Q: What chemical problem does this site pose?

A: The target, a GT4 family glycosyl transferase from Butyrivibrio, presents a largely helical surface where aromatic and other greasy side chains lie among charged ones. A binder must cover the former while accommodating the latter. All structures and outcomes here are computed predictions, not experimental measurements.

Q: The target sequence is: MKKVLHLLSGGGAGGIEVLCEQIGLRGEYCHEFCFLFSAGIIADRMKEKGITTYDLSSEGFMGKRSRLKETFLEGGYDAVVVHHEGVKIYYLYEMLIRLAEREKLLEVTFIKYLHCAFDEGVFYTGNWIEDRIHHFMLGRTLNDSDHIVAVSEFARDSYVDEYGIDGAKIKVVYNGIDVTKSAFREKTDSLGAEDASRDSSHLLYIGRVVQEKGLEVLLRAMALLKDRGVKTQLDILGDGDARTSLEKLSTDLGISQNVVFHGVVMEKEVYYKAAGIFVYPSTCLEAFGISVIEAMNEGLVCIASRIGGIPEIMSDDSQGILFEAGSVGALADAIVEAQRRCSADFYEDYREKIIERAAEFDIEKSVGELEVLI

The starting 71-residue minibinder is: MTYEEAKAIAKKYEDEDGSISRENSAKALHDLLARLVFGEPSQEEYREALENFEKVMAEYGFSVDLLKIFA

In silico complex, binder last:
């Protein structure tokens, strides 16, 4: 059985960490996970499920280096996969590559997993020398890795454009969901009138509540629709540093009675069932858009910004509605069209197309495509 | 790595006038960090090296907080 060492910066709640947990649970190989700078809820959960983990977060950098070197040499790994970005994790990853060469461990496969598109605003601190070191070291890891995986064509192309590397070296492996777990599908045995249509006035957003997710655009679109006599109600599941300013904006726009900020919600099923429309109004370059796929799998009519990797999810007009990122008017128009698609004479056939598309993004396929490289 | 060793390595990246360009300053710092991280330093050598790297880079006009990044 092949053995794989995964390098992560942290084990907190996030898309990277959830994917890694799924690799550990579903993979045919022995996957072990090293958390270099922080532990967290996903790392703890993986350990509870019997996945081998190494928590190096309490060590100073020298301690991390020493323990990682020891783990790698003693572990008999067939591959190393690095998942996060940052100067420190790049140096530790490159240390393992050099160590493998020095110790003549020539059969070890080194894989760089690109979960994000290249984005200076996300990767860099604003200290130009730190940022140049980051840029140089990332280029080094891309060149020194045996394989590179990107979560979308957009993510792949962003690194091809920035570093001039051969795109053929980068394999696109879409992220995926557990397509068998859906509140909508769990209730298909008892289908009735509620499954012929959706509540067209009820909008849902799930994700971080930060400026770059474009919730300001959504709130302004709702205000525009109110002036047109179009009813909307919005549930926001998540939290973040923009919450207070967005609450104030909703009040200033006169729509605070139509917007509910729930914070982080563990049980999403009731919200998926209640909503008709999912809106993902991101204004930043998104590498993929796993929350859009999740909403599609629940049968929601989805609206998303035409930005980054999101159009790769909705490649056909029958799969969802893309709007010009940052455009209040375009989003308002997209909401009206989505409301039409929620109607009984449209939605029943439409929901099948949405769910079929979501099912193409299966987590089992994602894990298998990674393992083929090992 | 001592201050004098770090200075000697950084000197390889100087232009003819004894300055280091912004681009070459990143290459010099990478060379220093690679030698440290890929080498076998003692704990005392590690801390001393990071402080010396900061000092050498500052003498060329470049500010970086390596202790924050790598400590």
């Amino acid at each position: 059985m092949k053995k794989v060492l995964h390098l992560l910066s942290g084990g907190g709640a996030g898309g990277i960490e959830v994917l890694c947990e799924q690799i550990g649970l579903r993979g045919e190989y022995c996957h072990e996970f090293c958390f270099l700078f922080s532990a967290g809820i996903i790392a703890d959960r993986m350990k509870e499920k019997g996945i081998t983990t190494y928590d190096l977060s309490s060590e100073g950098f020298m301690g991390k280096r020493s323990r990682l070197k020891e783990t790698f040499l003693e572990g008999g790994y067939d591959a190393v996969v690095v998942h996060h970005e940052g100067v420190k994790i790049y140096y530790l990853y490159e240390m393992l590559i050099r160590l493998a060469e020095r110790e003549k461990l020539l059969e070890v496969t080194f894989i760089k997993y690109l979960h994000c598109a290249f984005d200076e605003g996300v990767f860099y601190t604003g200290n130009w020398i730190e940022d140049r070191i980051h840029h140089f070291m990332l280029g080094r890891t891309l060149n020194d890795s045996d394989h590179i995986v990107a979560v979308s064509e957009f993510a792949r192309d962003s690194y091809v454009d920035e570093y001039g590397i051969d795109g053929a070296k980068i394999k696109v492996v879409y992220n995926g969901i557990d397509v068998t777990k859906s509140a909508f599908r769990e209730k298909t045995d008892s289908l009735g009138a509620e499954d012929a249509s959706r509540d067209s006035s009820h909008l849902l957003y799930i994700g971080r509540v930060v400026q770059e997710k474009g919730l300001e655009v959504l709130l302004r679109a709702m205000a525009l629709l109110k002036d047109r006599g179009v009813k909307t109600q919005l549930d926001i599941l998540g939290d973040g540093d923009a919450r207070t300013s967005l609450e104030k904006l909703s009040t200033d726009l006169g729509i605070s009675q139509n917007v509910v900020f729930h914070g982080v919600v563990m049980e999403k099923e009731v919200y998926y069932k209640a909503a008709g429309i999912f809106v993902y109004p991101s204004t930043c370059l998104e590498a993929f858009g796993i929350s859009v796929i999740e909403a599609m799998n629940e049968g929601l009519v989805c609206i998303a910004s035409r930005i980054g990797g999101i159009p790769e999810i909705m490649s056909d007009d029958s799969q969802g509605i893309l709007f010009e990122a940052g455009s209040v008017g375009a989003l308002a128009d997209a909401i009206v069209e989505a409301q039409r698609r929620c109607s009984a004479d449209f939605y029943e056939d439409y929901r099948e197309k949405i769910i079929e598309r979501a099912a193409e993004f299966d987590i089992e396929k994602s894990v298998g495509e990674l393992e083929v490289l090992i | 790595m001592t201050y004098e060793e770090a200075k000697a390595i950084a000197k390889k990246y100087e232009d003819e006038d004894g300055s280091i360009s912004r681009e070459n300053s990143a290459k010099a710092l990478h060379d220093l960090l690679a030698r440290l991280v890929f080498g076998e330093p003692s704990q005392e050598e590690y801390r001393e090296a990071l402080e010396n790297f900061e000092k050498v880079m500052a003498e060329y006009g470049f500010s970086v907080d390596l202790l924050k990044i790598f400590a």

Each round makes a swap in the parent sequence, the best binder so far. Leu33, in the binder's second helix, rests against target Tyr91. After leucine 33 to phenylalanine, how well does it bind?

A: Probably less well than before. The ring reaches target Phe61 as well as Tyr91, but binder Phe38 loses Tyr91 and binder Phe70 loses Phe61. The extra bulk may displace its neighbours.

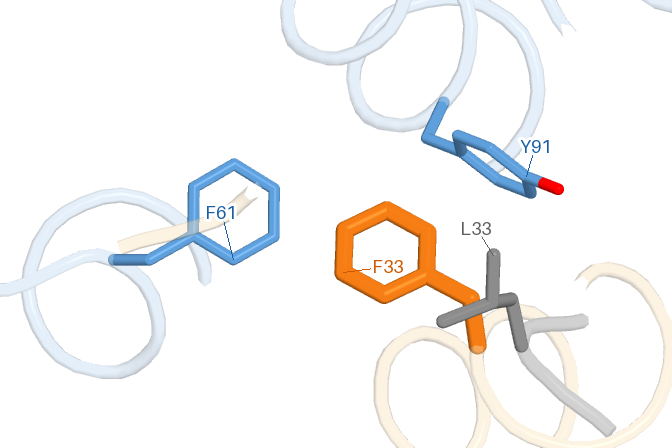
Leucine 33 to phenylalanine, with the old side chain gray, the new one orange, and target Phe61 and Tyr91 blue. Only one of the repeated predictions is pictured each time, with dashes for its possible hydrogen bonds; the text goes by what most predictions agree on, which may be fewer bonds.

Q: Binder Phe38, in the same helix, lies against target Tyr91, Glu94, Met95 and Arg98. Good or bad for binding: phenylalanine 38 to leucine?

A: Neither, by prediction. Leucine keeps those partners except Tyr91, so a smaller hydrophobic group seems sufficient.

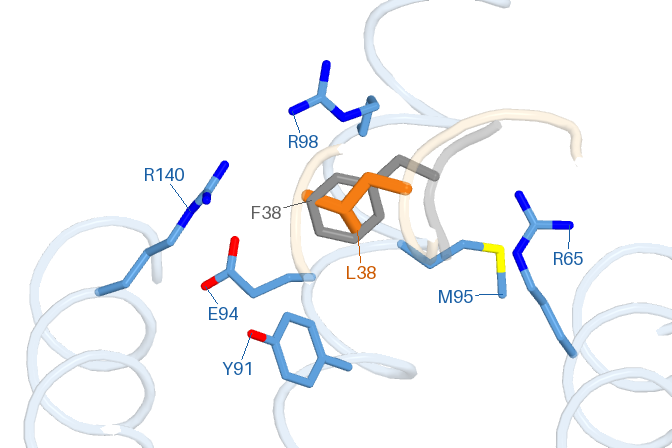
Phenylalanine 38 to leucine, with target Tyr91, Glu94, Met95 and Arg98.

Q: His30, also in that helix, hydrogen-bonds to target Tyr91 and touches target Phe136. What's histidine 30 to glutamate likely to do to binding?

A: Likely diminish it. Glutamate keeps Phe136 and forms a salt bridge with target Arg132, but loses Tyr91, and the binder shifts position. The charge pair apparently cannot replace histidine's fit.

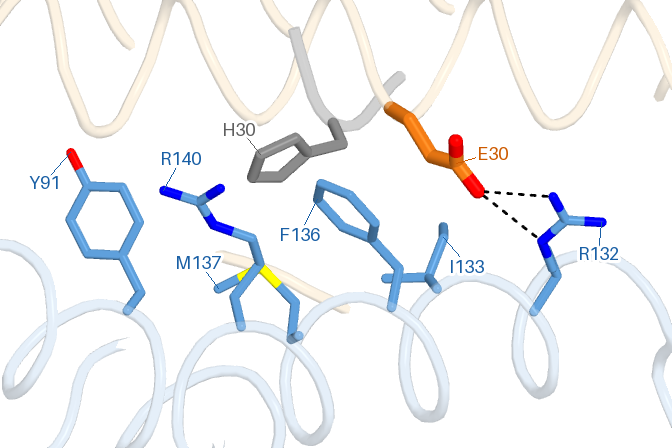
Histidine 30 to glutamate, with target Tyr91, Arg132 and Phe136.

Q: A helical turn away, binder Ala26 only grazes target Arg132 and Ile133. Is alanine 26 to glutamate worth it?

A: Probably not; binding is predicted to fall. Glutamate pairs with Arg132, but binder His30 and Phe38 lose packing against target Tyr91, and binder Val37 loses target Phe61. Fitting the longer side chain may unsettle the helix.

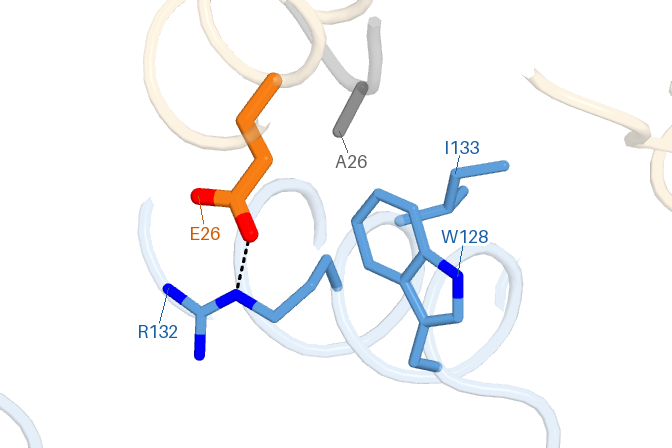
Alanine 26 to glutamate, with target Trp128, Arg132 and Ile133.

Q: Glu40, in a binder loop, forms salt bridges with target Arg65 and Lys69. Does glutamate 40 to aspartate make a poorer binder than the parent sequence?

A: No, it is predicted to bind better, and the swap is carried forward. Aspartate keeps only the Lys69 bridge, while binder Ala26 and Lys27 gain target Phe136, and binder Phe38 gains target Arg140. The shorter acid may let the second helix settle more favorably.

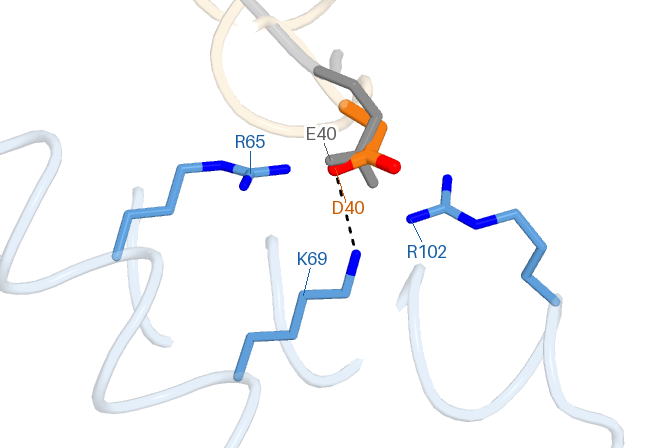
Glutamate 40 to aspartate, with target Arg65, Lys69 and Arg102.

Q: Besides its packing, binder Phe38 now has a backbone hydrogen bond to target Arg102. Relative to the new parent sequence, is phenylalanine 38 to glutamine tighter or looser?

A: Looser, as modelled. The backbone bond survives, but the side-chain packing disappears. Since leucine is tolerated, the likely trouble is glutamine's polarity.

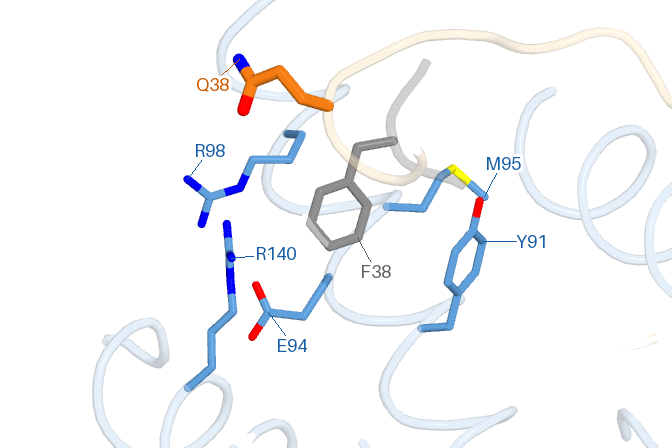
Phenylalanine 38 to glutamine, with target Tyr91, Glu94, Met95, Arg98 and Arg140.

Q: Arg22, in the binder's second helix, leans on target Trp128. After arginine 22 to lysine, how well does it bind?

A: Probably about as well as before. Lysine also meets Trp128, suggesting that either long, positive side chain can cover the ring.

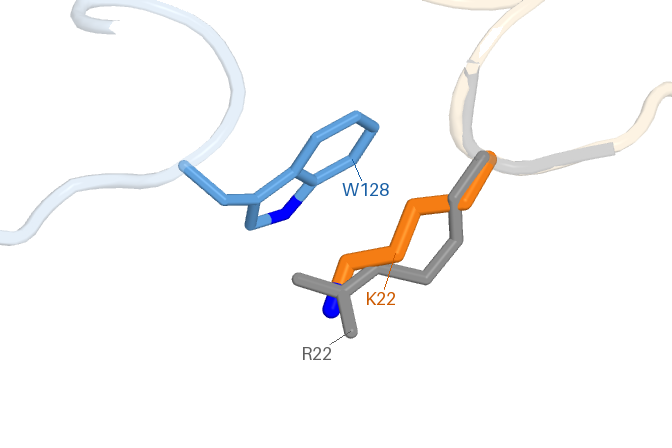
Arginine 22 to lysine, with target Trp128.

Q: Near that helix's end, Val37 contacts the target's Phe61 and Tyr91, with a backbone hydrogen bond to its Arg65. Good or bad for binding: valine 37 to tryptophan?

A: Bad, the prediction says. Tryptophan keeps those contacts and adds packing against Arg65, but Tyr91 loses its hydrogen bond with binder His30 and its contact with binder Phe38. The large ring probably crowds this patch.

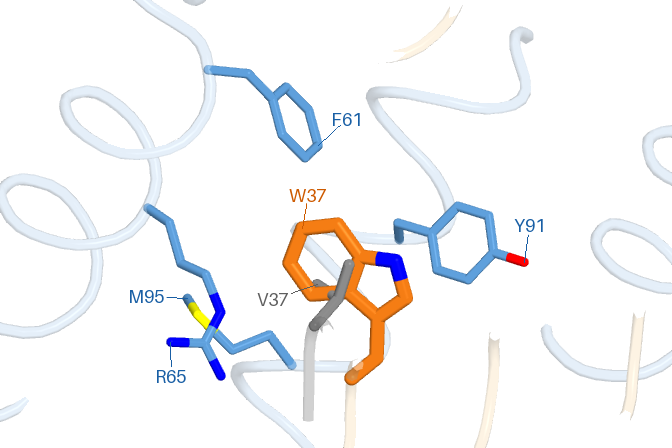
Valine 37 to tryptophan, with target Phe61, Arg65, Tyr91 and Met95.

Q: The binder's loop residue Pro41 sits against target Met62. What's proline 41 to valine likely to do to binding?

A: Likely enhance it, so this swap joins the parent sequence. Valine only brushes Met62, but binder Gln43 gains a hydrogen bond to that residue's backbone, and binder Val64 reaches target Trp128. The contacts gained with Asp40 disappear. Releasing proline's backbone constraint may let the neighbouring residues sit better.

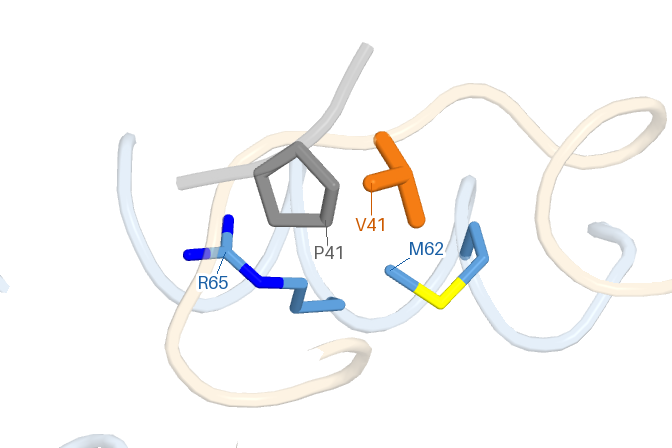
Proline 41 to valine, with target Met62 and Arg65.

Q: Next in the loop, Ser42 hardly reaches target Met62. Is serine 42 to threonine worth it?

A: Not for binding; no change is expected. Threonine stays just as peripheral, so its added methyl probably has little to meet.

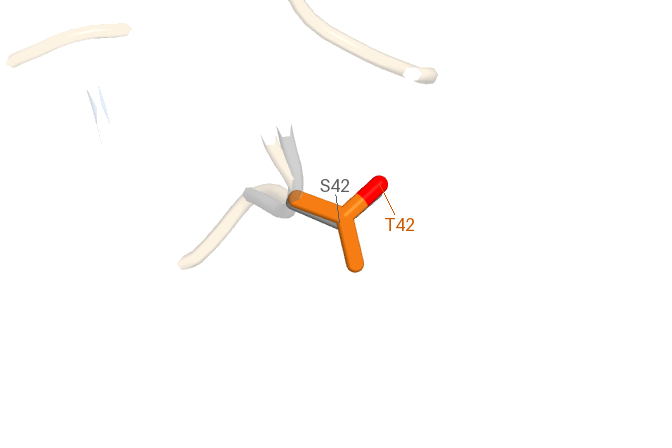
Serine 42 to threonine, with no target residue close enough to draw.

Q: Glu23, in the binder's second helix, makes a salt bridge with target Arg132. Does glutamate 23 to tryptophan give a poorer binder than the parent sequence?

A: No, an equivalent one is predicted. The ring lies against Arg132, so either packing compensates or the bridge contributes little.

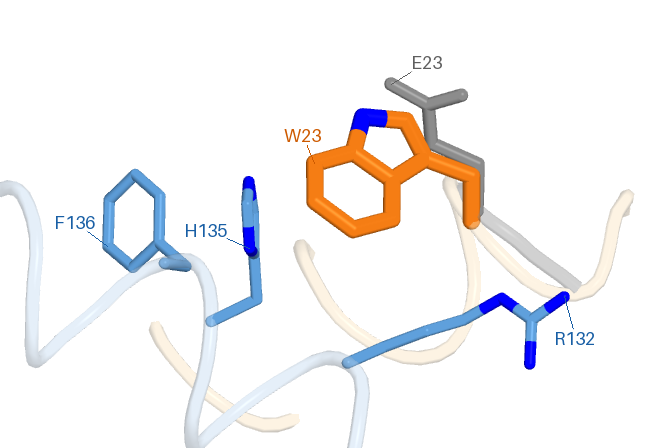
Glutamate 23 to tryptophan, with target Arg132, His135 and Phe136.

Q: Binder Val37 now nestles among target Phe61, Tyr91 and Met95. Relative to the parent sequence, is valine 37 to tyrosine tighter or looser?

A: Looser, by prediction. Tyrosine keeps Phe61, Tyr91 and the backbone bond but loses Met95, and binder Glu23 loses its salt bridge. As with tryptophan, an aromatic ring seems too bulky here.

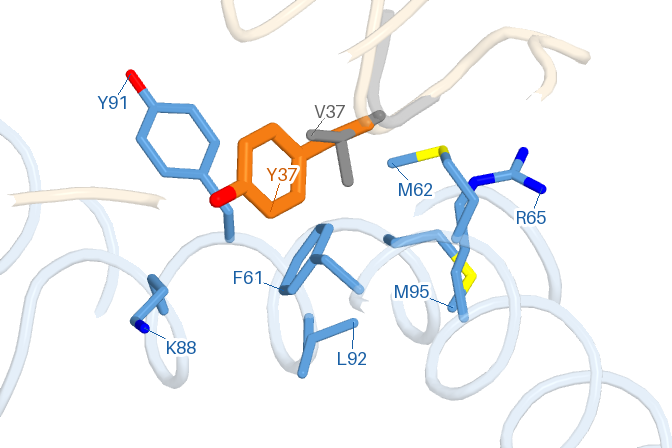
Valine 37 to tyrosine, with target Phe61, Arg65, Tyr91 and Met95.

Q: Phe70, in the binder's fourth helix, contacts target Val87. After phenylalanine 70 to alanine, how well does it bind?

A: Probably less well than before. Alanine loses Val87 and only skims target Phe61 and Lys88, presumably leaving hydrophobic surface uncovered.

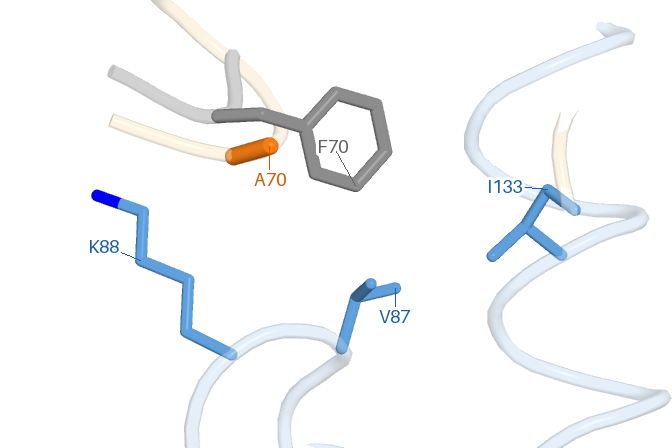
Phenylalanine 70 to alanine, with target Val87, Lys88 and Ile133.

Q: Binder His30 still touches target Tyr91 and Phe136, hydrogen-bonding to the tyrosine. Good or bad for binding: histidine 30 to phenylalanine?

A: Bad, as computed. Phenylalanine meets target Phe136, Met137 and Arg140, and a backbone hydrogen bond links it to Tyr91. Its ring, however, neither rests on Tyr91 nor can make histidine's hydrogen bond, which may outweigh the added packing.

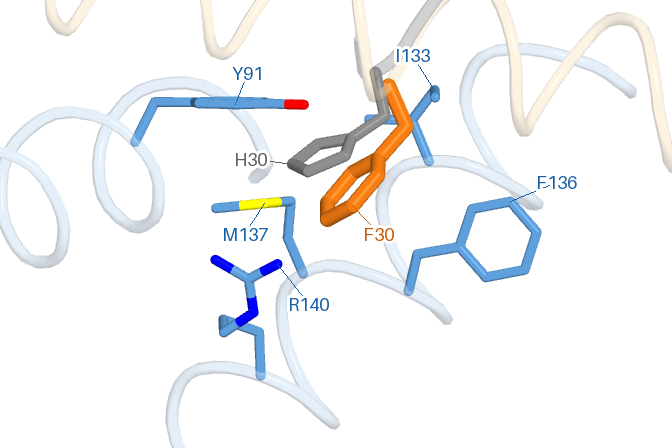
Histidine 30 to phenylalanine, with target Tyr91, Phe136, Met137 and Arg140.

Q: The parent sequence retains Glu23, paired with target Arg132. What's glutamate 23 to arginine likely to do to binding?

A: Likely nothing. The new arginine scarcely contacts Arg132. With both tryptophan and a reversed charge tolerated, that salt bridge looks dispensable.

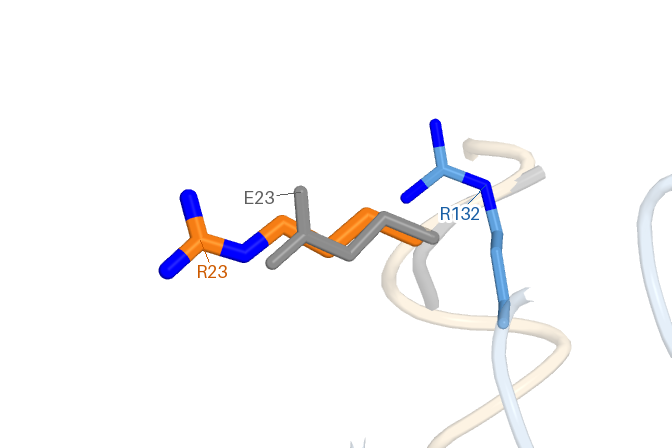
Glutamate 23 to arginine, with target Arg132.

Q: Which design comes out best overall?

A: The one carrying glutamate 40 to aspartate and proline 41 to valine. It is predicted to be far better than the start, with a confidently modelled interface. Neither new residue makes a substantial target contact in that complex, so their benefit is probably indirect.

Its sequence is: MTYEEAKAIAKKYEDEDGSISRENSAKALHDLLARLVFGDVSQEEYREALENFEKVMAEYGFSVDLLKIFA

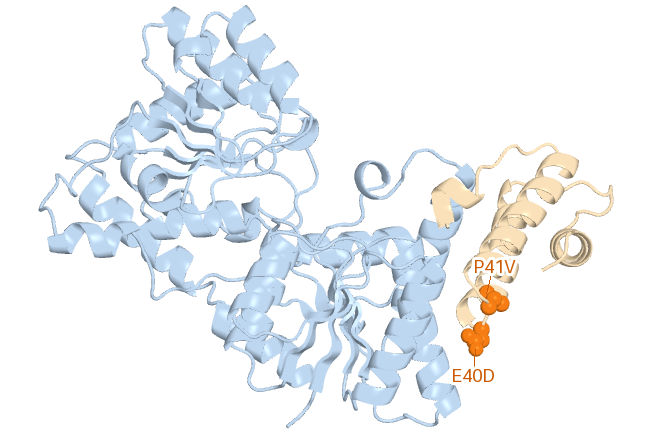
The final complex, with the target pale blue, the binder pale orange, and binder Asp40 and Val41 side chains as orange spheres.

Q: What does this target want from a binder?

A: The predictions favor a helix fitted around target Tyr91. On the binder, that means hydrogen-bonding histidine at 30, modest aliphatic side chains at 33 and 37, and a hydrophobic one, phenylalanine or leucine, at 38. They also favor small Ala26, bulky Phe70, and Asp40 and Val41 in the loop, with binder Gln43 bonding to the backbone of target Phe61 and Met62. Binder positions 22, 23 and 42 tolerate the swaps tried.

The predictions argue against aromatic rings at binder positions 33 and 37, glutamate at 26 or 30, phenylalanine at 30, glutamine at 38 and alanine at 70. An added salt bridge or larger ring appears to be a poor trade when it disturbs the fit around target Tyr91.